# Reading a nanobody interface with a YybH family protein

The target is a YybH family protein from Actinomycetes, possibly a single domain of it: MSGVTDPATLPGVFADAFNSGDPAAVERLFEPGAVFVTEPGHLVSGAGRRQATGDFLRLGVPIAITLRHSYVSDDIALLIGDFVIAGTGPGGDPVHIEGTATDVARRGADGCWRYVIDNPPGTDR

The starting binder is a nanobody (VHH): DVQLQASGGGSVQAGGSLRLSCVASQNLSIFWSVGWYRQVPGSQRERVALISGDDTDYAGSVEGRFTISRDNAKNSIYLQMNNLKPEDSAVYYCRAYLGRSYWGQGTQVTVSS

Predicted complex (target, then binder):
């Protein structure tokens, strides 16, 4: 599989992978040591991050992401994206969440960009 | 529309135990985190305990005495509070986070000397 060579495309590739429901496709877009901010001031990593992402994927609630800004310095990118998570959750419960994520990606030695910080809370307190 | 219903508060002597319960109207697995906060009048709410995936986190003041757990089949989260101290007296709120906070109504815990 080709990697992401333009960091500005990473949010779209992530949304496609997430919406496909394939955990392996999603995980390839993260560095092994990447963190996920689960609420303002708290994060998970490693197996905990993979579990949280996997649980959400299995619920089948889709995400749409529109890149607002991409700021790149060398091998580091700050990606600011507007997301909407909307659909029908387990048991038919409606879900509609939106926000602005402030994510960080890094270009690896293979030239591929991967998330290192996934921060959907953005600047929330 | 997410609704959280907390219960289990009450009065207890120092050294006692209480168990708080919170029932969610939606599957707990959709939330990035779920947990318990507490508030003393005149102060900001402070985090007591949370669950994110399989990770748990506790405020230092309650670690070793409180245990958070969840039962996804019942859409419920629990806080087992042991060896309670007067300083634990507060209104306790359950909370779920998914892009924003969803709060339950508070349940009062009062610990007497």
């Amino acid at each position: 599989m080709s990697g992401v060579t333009d960091p500005a495309t990473l949010p779209g590739v992530f949304a496609d992978a997430f919406n496909s429901g394939d955990p392996a496709a999603v995980e390839r877009l993260f560095e092994p040591g990447a963190v996920f901010v689960t609420e303002p001031g708290h994060l998970v990593s490693g197996a905990g991050r993979r579990q949280a992402t996997g649980d959400f994927l299995r619920l089948g609630v889709p995400i749409a992401i529109t890149l607002r800004h991409s700021y790149v310095s060398d091998d580091i990118a700050l990606l600011i994206g507007d997301f909407v998570i909307a659909g029908t959750g387990p048991g038919g419960d409606p879900v509609h969440i939106e926000g602005t994520a402030t994510d960080v990606a890094r270009r690896g030695a293979d030239g591929c960009w991967r998330y290192v910080i996934d921060n959907p809370p953005g600047t929330d307190r | 529309d997410v609704q959280l219903q907390a219960s289990g508060g009450g009065s207890v002597q120092a050294g006692g135990s209480l168990r708080l319960s919170c029932v969610a109207s939606q599957n707990l697995s959709i939330f990035w985190s779920v947990g318990w906060y507490r508030q003393v009048p005149g102060s900001q709410r402070e985090r007591v305990a949370l669950i994110s995936g399989d990770d748990t986190d506790y405020a230092g003041s309650v670690e070793g005495r409180f245990t958070i757990s969840r039962d996804n089949a019942k859409n419920s989260i629990y806080l087992q509070m042991n060896n309670l101290k007067p300083e634990d007296s507060a209104v306790y709120y359950c909370r779920a986070y998914l892009g924003r906070s969803y709060w339950g109504q508070g349940t009062q815990v009062t610990v007497s000397s």

The site includes target strand residues Thr38, Glu39, His42, Val44 and Ile97, loop residues Pro40, Pro121 and Asp124, and a helical stretch around Leu59. All three binder CDRs reach it, as do framework residues Tyr37 and Arg47. Numbering runs sequentially along each chain, without an antibody scheme.

Every structure and binding effect here is computed, not measured. Each design is built on the best design so far and compared with it.

## 1. F31V

Binder Phe31, in CDR1, has no steady contact with the target. The model says that F31V strengthens the interface, and valine is carried forward. Val31 makes no steady contact either, so the contacts do not explain the gain; a smaller side chain may suit the loop's shape.

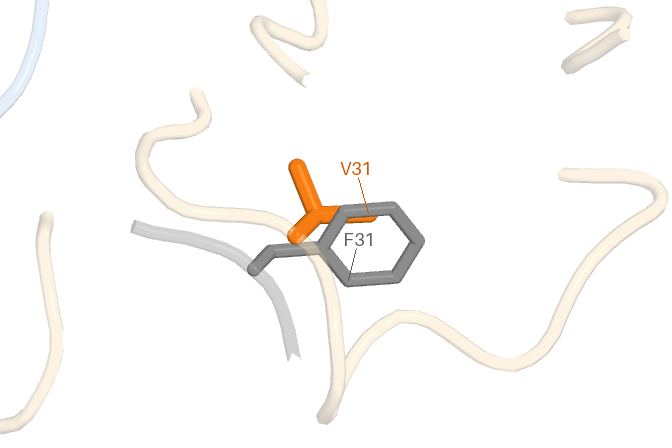
F31V, with the old side chain in gray and the new in orange; target residues, blue in these close-ups, are too distant to appear. Here and below, any dashes link polar atoms that lie close in one sampled model; a bond that most other predictions lack is treated as absent in the text.

## 2. Y97D

Binder Tyr97, in CDR3, lies against target Glu39, Pro40 and Pro121 and hydrogen-bonds to Asp124. With Y97D, predicted binding deteriorates sharply, and no reliable complex emerges. Aspartate removes the ring and brings negative charge toward an acidic patch, either of which could hurt.

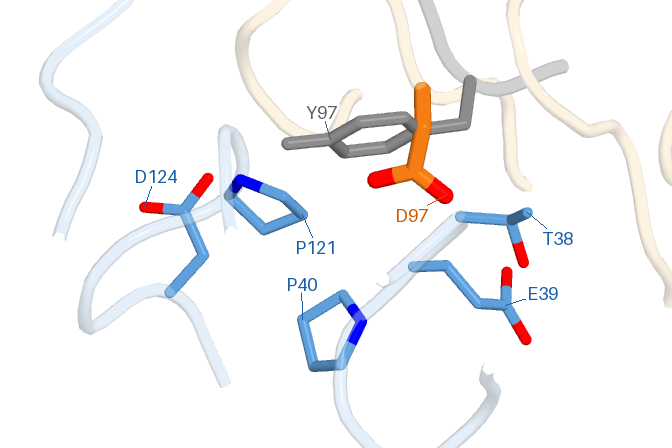
Y97D with target Thr38, Glu39, Pro40, Pro121 and Asp124.

## 3. G99A

Binder Gly99, in CDR3, only grazes target Ile97, Glu98 and Asp124. For the G99A variant, binding is predicted to improve, and alanine joins Val31 in the best design so far. The new methyl group meets target Phe83, while binder Ile30 gains packing with target Pro90, and binder Arg95 with target Glu39. Alanine may both fill a small hydrophobic space and steady the loop.

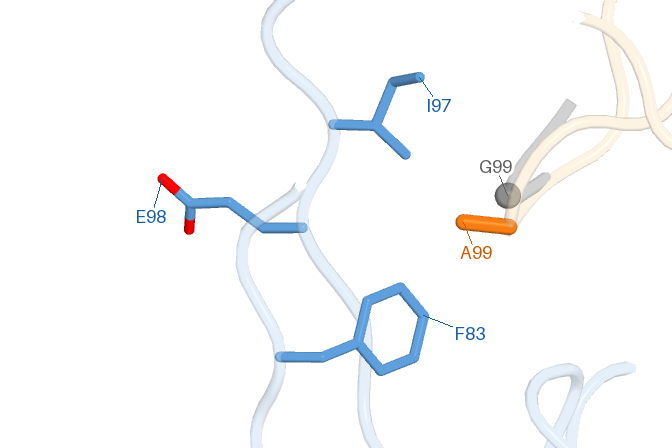
G99A with target Phe83, Ile97 and Glu98.

## 4. S101P

Binder Ser101, in CDR3, brushes target Asp124. Upon S101P, the complex is expected to form less readily. Proline finds no steady partner, and binder Arg95 loses its packing against target Glu39. Its rigid ring may bend CDR3 unfavorably.

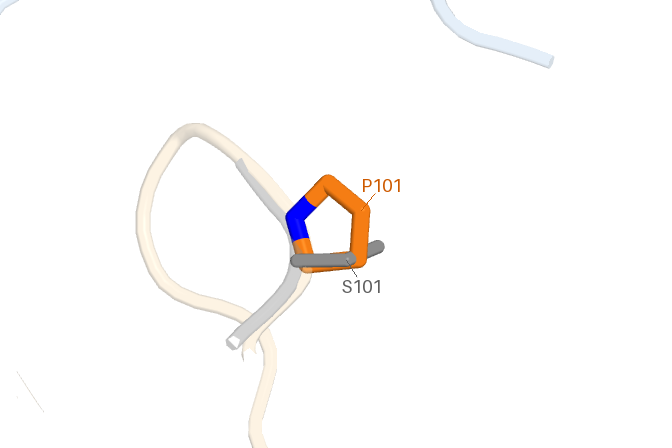
S101P, with no target residue near enough to draw.

## 5. S33N

Binder Ser33, in CDR1, hydrogen-bonds to target Glu39. The predicted outcome of S33N is a large loss. Asparagine bonds to the backbone of target Thr38 instead, and neighboring binder Trp32 leaves target Phe36 and Phe83 for Ala52. The longer amide apparently cannot reproduce serine's bond to the carboxylate.

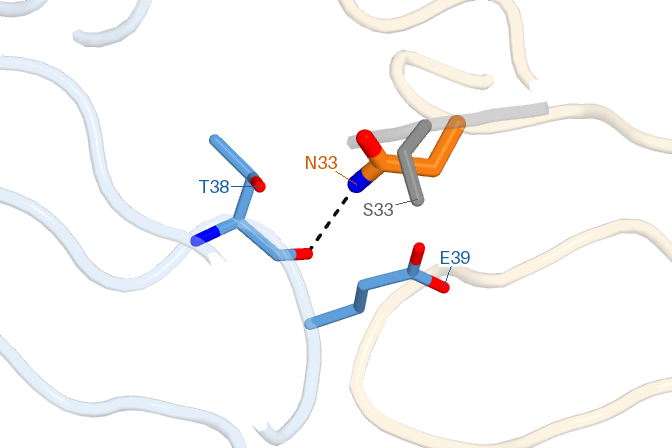
S33N with target Thr38 and Glu39.

## 6. L50Y

Binder Leu50, in CDR2, rests against target His42. In the model, L50Y greatly weakens the interface. Tyrosine still reaches His42, but binder Ile30 loses target Pro90 and Val95, and binder Trp32 loses target Phe83. The bulky ring may shift how the nanobody sits.

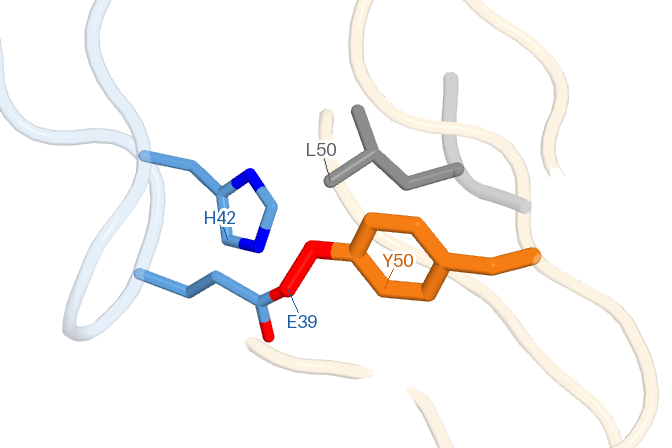
L50Y with target Glu39 and His42.

## 7. L50F

The same leucine, beside target His42, now becomes phenylalanine. Predicted binding deteriorates, though less than with tyrosine. His42 contact persists and the same CDR1 contacts go, while binder Ile30 gains target Phe56 and binder Tyr97 gains target Thr38. A ring seems to fit poorly here, and tyrosine's hydroxyl may add to the crowding.

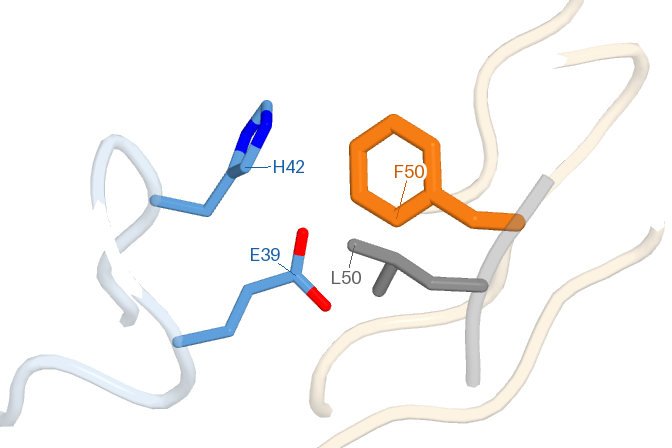
L50F with target Glu39 and His42.

## 8. S52R

Binder Ser52, in CDR2, touches and hydrogen-bonds to target Thr38. For the S52R variant, predicted binding falls steeply. Arginine makes a salt bridge with target Glu39 and both bonds to and packs against His42, but the Thr38 contacts disappear, as does the bond from binder Tyr37 to Glu39. An attractive new charge pair probably costs more than it gives when it disturbs an existing network.

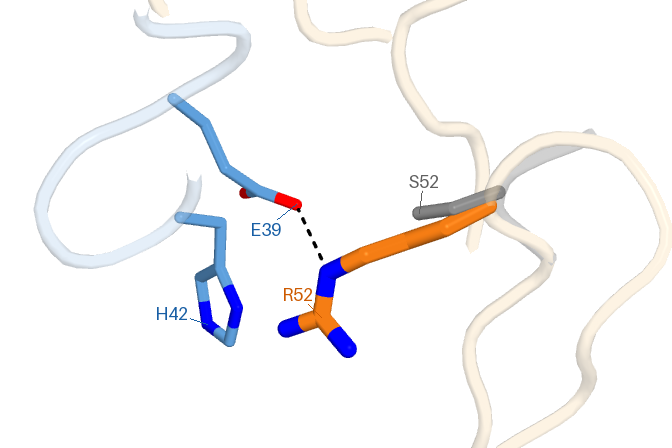
S52R with target Glu39 and His42, the old binder laid onto the new pose.

## 9. Y97R

Y97R replaces the binder tyrosine that spans target Glu39, Pro40, Pro121 and Asp124. The modelled complex forms far less readily, with no dependable binding geometry. Since both charges fare badly here, charge repulsion alone is an unlikely explanation for the aspartate result; tyrosine's own shape and bonding seem to matter.

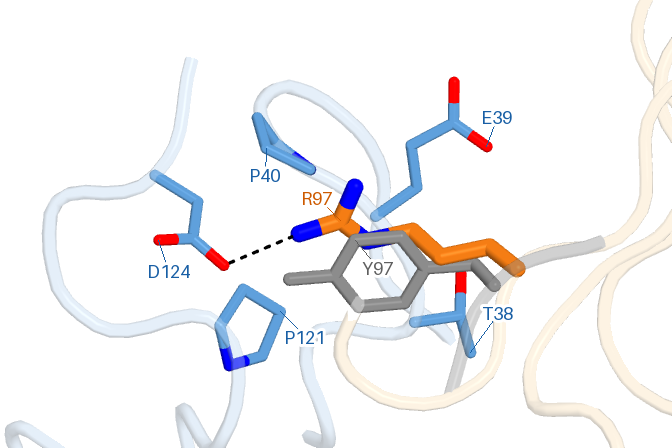
Y97R with target Thr38, Glu39, Pro40, Pro121 and Asp124.

## 10. R95Y

Binder Arg95, in CDR3, lies along target Glu39 and forms a salt bridge with it. The computed outcome of R95Y is a large loss, and the model cannot place the binder with confidence. Tyrosine can donate a hydrogen bond, but it lacks the positive charge that Glu39 probably needs.

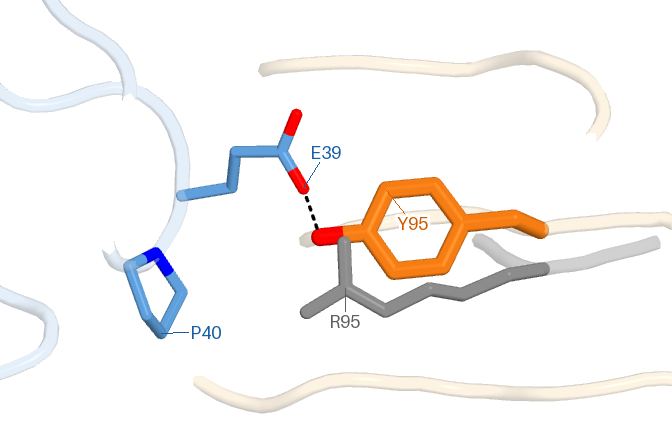
R95Y with target Glu39 and Pro40.

## 11. S33D

S33D replaces the binder serine that hydrogen-bonds to target Glu39. The model indicates a much weaker interface. Aspartate touches and bonds to target Thr38, but sits close to the like charge of Glu39. Repulsion may contribute, although neutral asparagine also fares badly, which points to the lost serine bond as a shared cause.

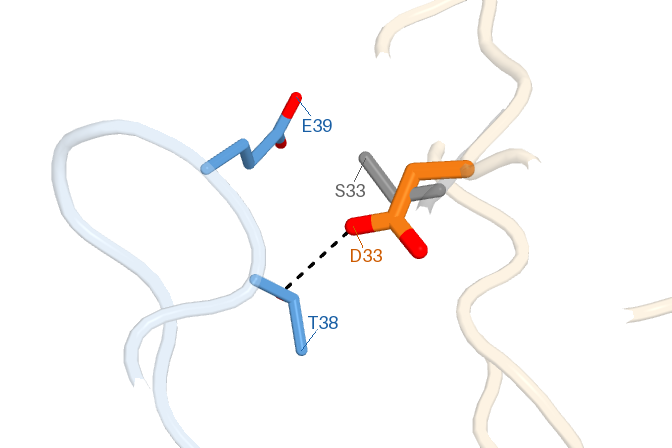
S33D with target Thr38 and Glu39.

## 12. S29F

Binder Ser29, in CDR1, lightly touches target Leu59 and Pro90. With S29F, predicted binding deteriorates. The ring only skims Pro90, while packing is lost from binder Ile30 to target Pro90, Trp32 to target Phe83, and Tyr97 to target Asp124. The added bulk seems to find no pocket.

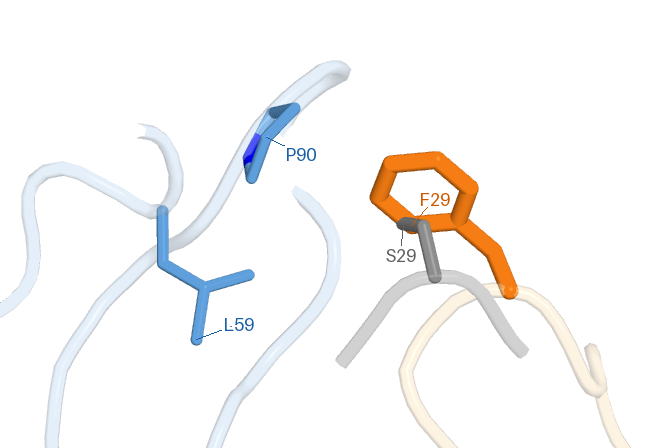
S29F with target Leu59 and Pro90.

## 13. S33A

S33A removes just the hydroxyl through which binder Ser33 bonds to target Glu39. For this variant, binding is expected to deteriorate severely, and no credible pose is found. Alanine adds neither bulk nor charge, so the three replacements together suggest that the short, precisely placed hydroxyl is what counts.

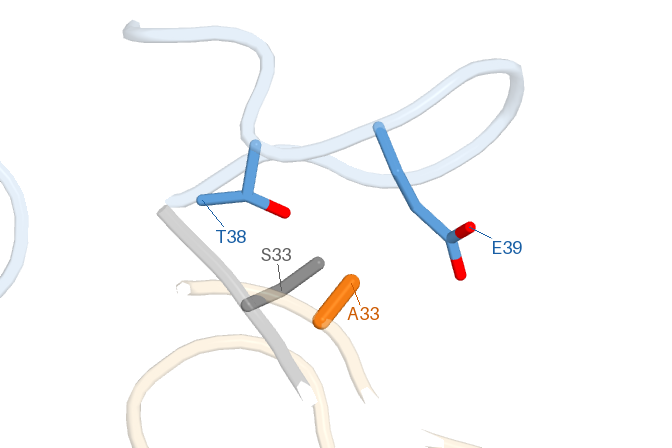
S33A with target Thr38 and Glu39.

## 14. L98E

Binder Leu98, in CDR3, nestles against target Ile97. Upon L98E, the complex is predicted to form much less readily. Glutamate still touches Ile97, now joined by binder Trp32, but binder Ala99 loses target Phe83. Placing a carboxylate against a hydrophobic side chain probably costs hydration without supplying a partner.

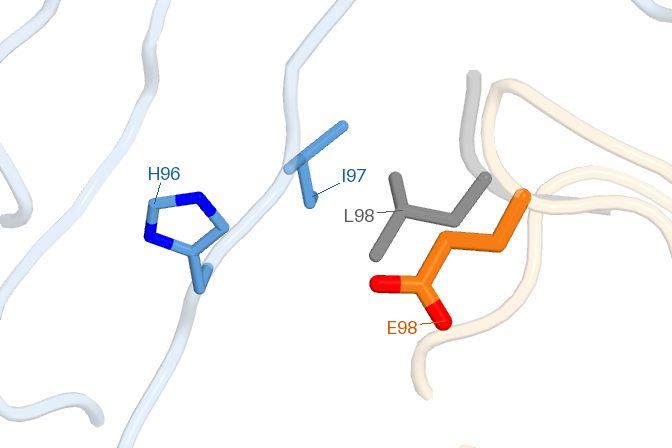
L98E with target His96 and Ile97.

## 15. L50S

L50S shortens the binder side chain that covers target His42. The predicted outcome is a loss, and serine has no steady target contact. With both rings also disfavored, leucine appears to be the best size tested: long enough to reach His42 without crowding it.

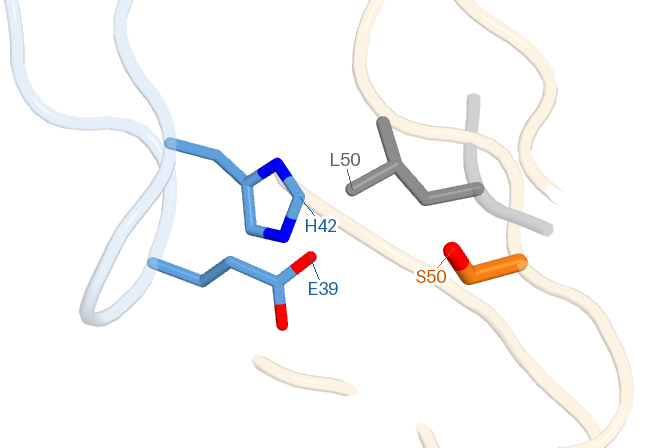
L50S with target Glu39 and His42.

## 16. Y97F

Y97F keeps the binder ring that lies over target Pro40 and Pro121 but removes the hydroxyl bonded to Asp124. The model reports a far weaker interface and settles on no reliable pose. The ring alone is evidently insufficient, and the hydrogen bond, absent or presumably altered in all three replacements, is the likely missing piece.

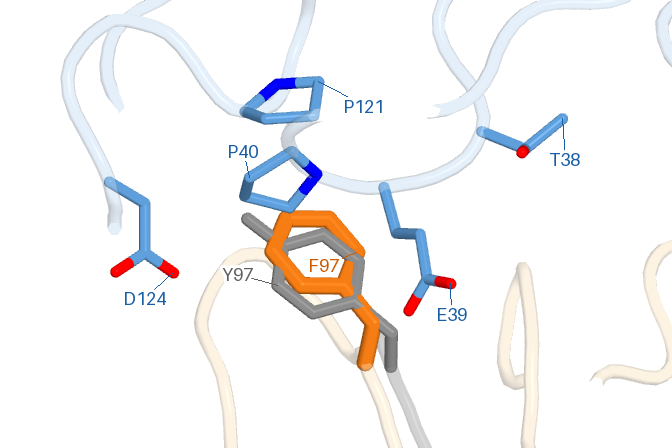
Y97F with target Thr38, Glu39, Pro40, Pro121 and Asp124.

## 17. V31I

Binder Val31 has no steady target contact, and V31I lengthens it by one carbon. Predicted binding deteriorates. Isoleucine also lacks a steady partner, but binder Trp32 moves from target Phe83 toward Gln51 and Ala52, and binder Ile30 loses target Pro90 and Val95. As with phenylalanine, a side chain larger than valine may alter how CDR1 sits.

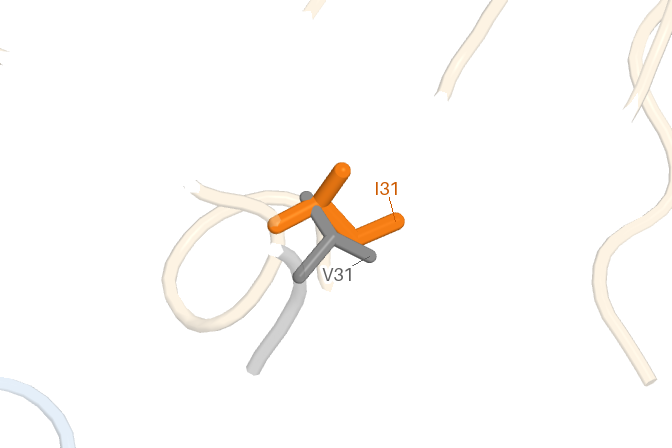
V31I, with no target residue near enough to draw.

## 18. I30R

Binder Ile30, in CDR1, packs against target Leu59, Pro90 and Val95. For the I30R variant, predicted binding improves, and arginine is kept. It hydrogen-bonds to target Gln51 and lies against target Asp55, forming a salt bridge. Binder Val31 now meets target Asp55, Phe56 and Leu59, while binder Trp32 releases target Phe36, Thr38 and Phe83. CDR1 seems to reseat on the helical surface, where the new contacts outweigh those given up.

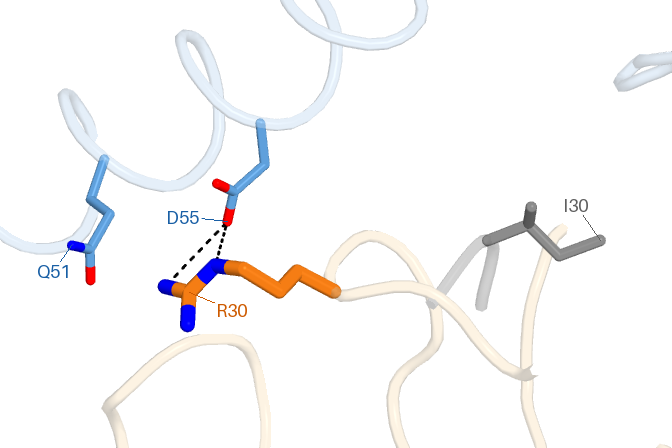
I30R with target Gln51 and Asp55, the old binder laid onto the new pose.

## What the target asks of a binder

The best design overall combines I30R, F31V and G99A: DVQLQASGGGSVQAGGSLRLSCVASQNLSRVWSVGWYRQVPGSQRERVALISGDDTDYAGSVEGRFTISRDNAKNSIYLQMNNLKPEDSAVYYCRAYLARSYWGQGTQVTVSS

It is predicted to bind far better than the starting nanobody, and its interface is modelled with confidence.

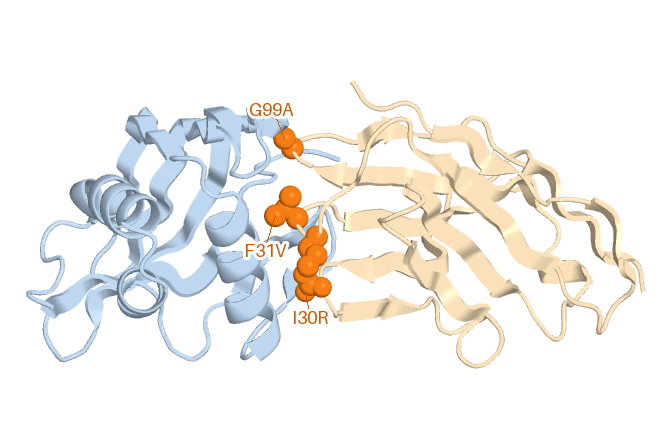
The final complex, with the target pale blue, the binder pale orange and the side chains that differ from the start as orange spheres.

The predictions favor surrounding target Glu39 with hydrogen bonds from binder Ser33 and Tyr37 and salt bridges from Arg47 and Arg95, although Tyr37 and Arg47 are never varied. They also favor tyrosine at binder position 97, with its ring over target Pro40 and Pro121 and its hydroxyl on Asp124.

Around this core, the preferred binder residues are a medium aliphatic Leu50 against target His42, a small Ser52 against target Thr38, and a hydrophobic Leu98 against target Phe56 and Ile97. On the helical side, binder Arg30 pairs with target Gln51 and Asp55, and compact Val31 supplies packing. Alanine is preferred to glycine at binder position 99, though its Phe83 contact is not evident in the final complex.

The predictions disfavor changing binder Ser33, Arg95 or Tyr97, placing acids at 33, 97 or 98, adding bulk at 29, 31, 50 or 52, shrinking Leu50 to serine, and putting proline at 101. A new salt bridge appears to help where it extends the interface, and to hurt where it disrupts the network around target Glu39.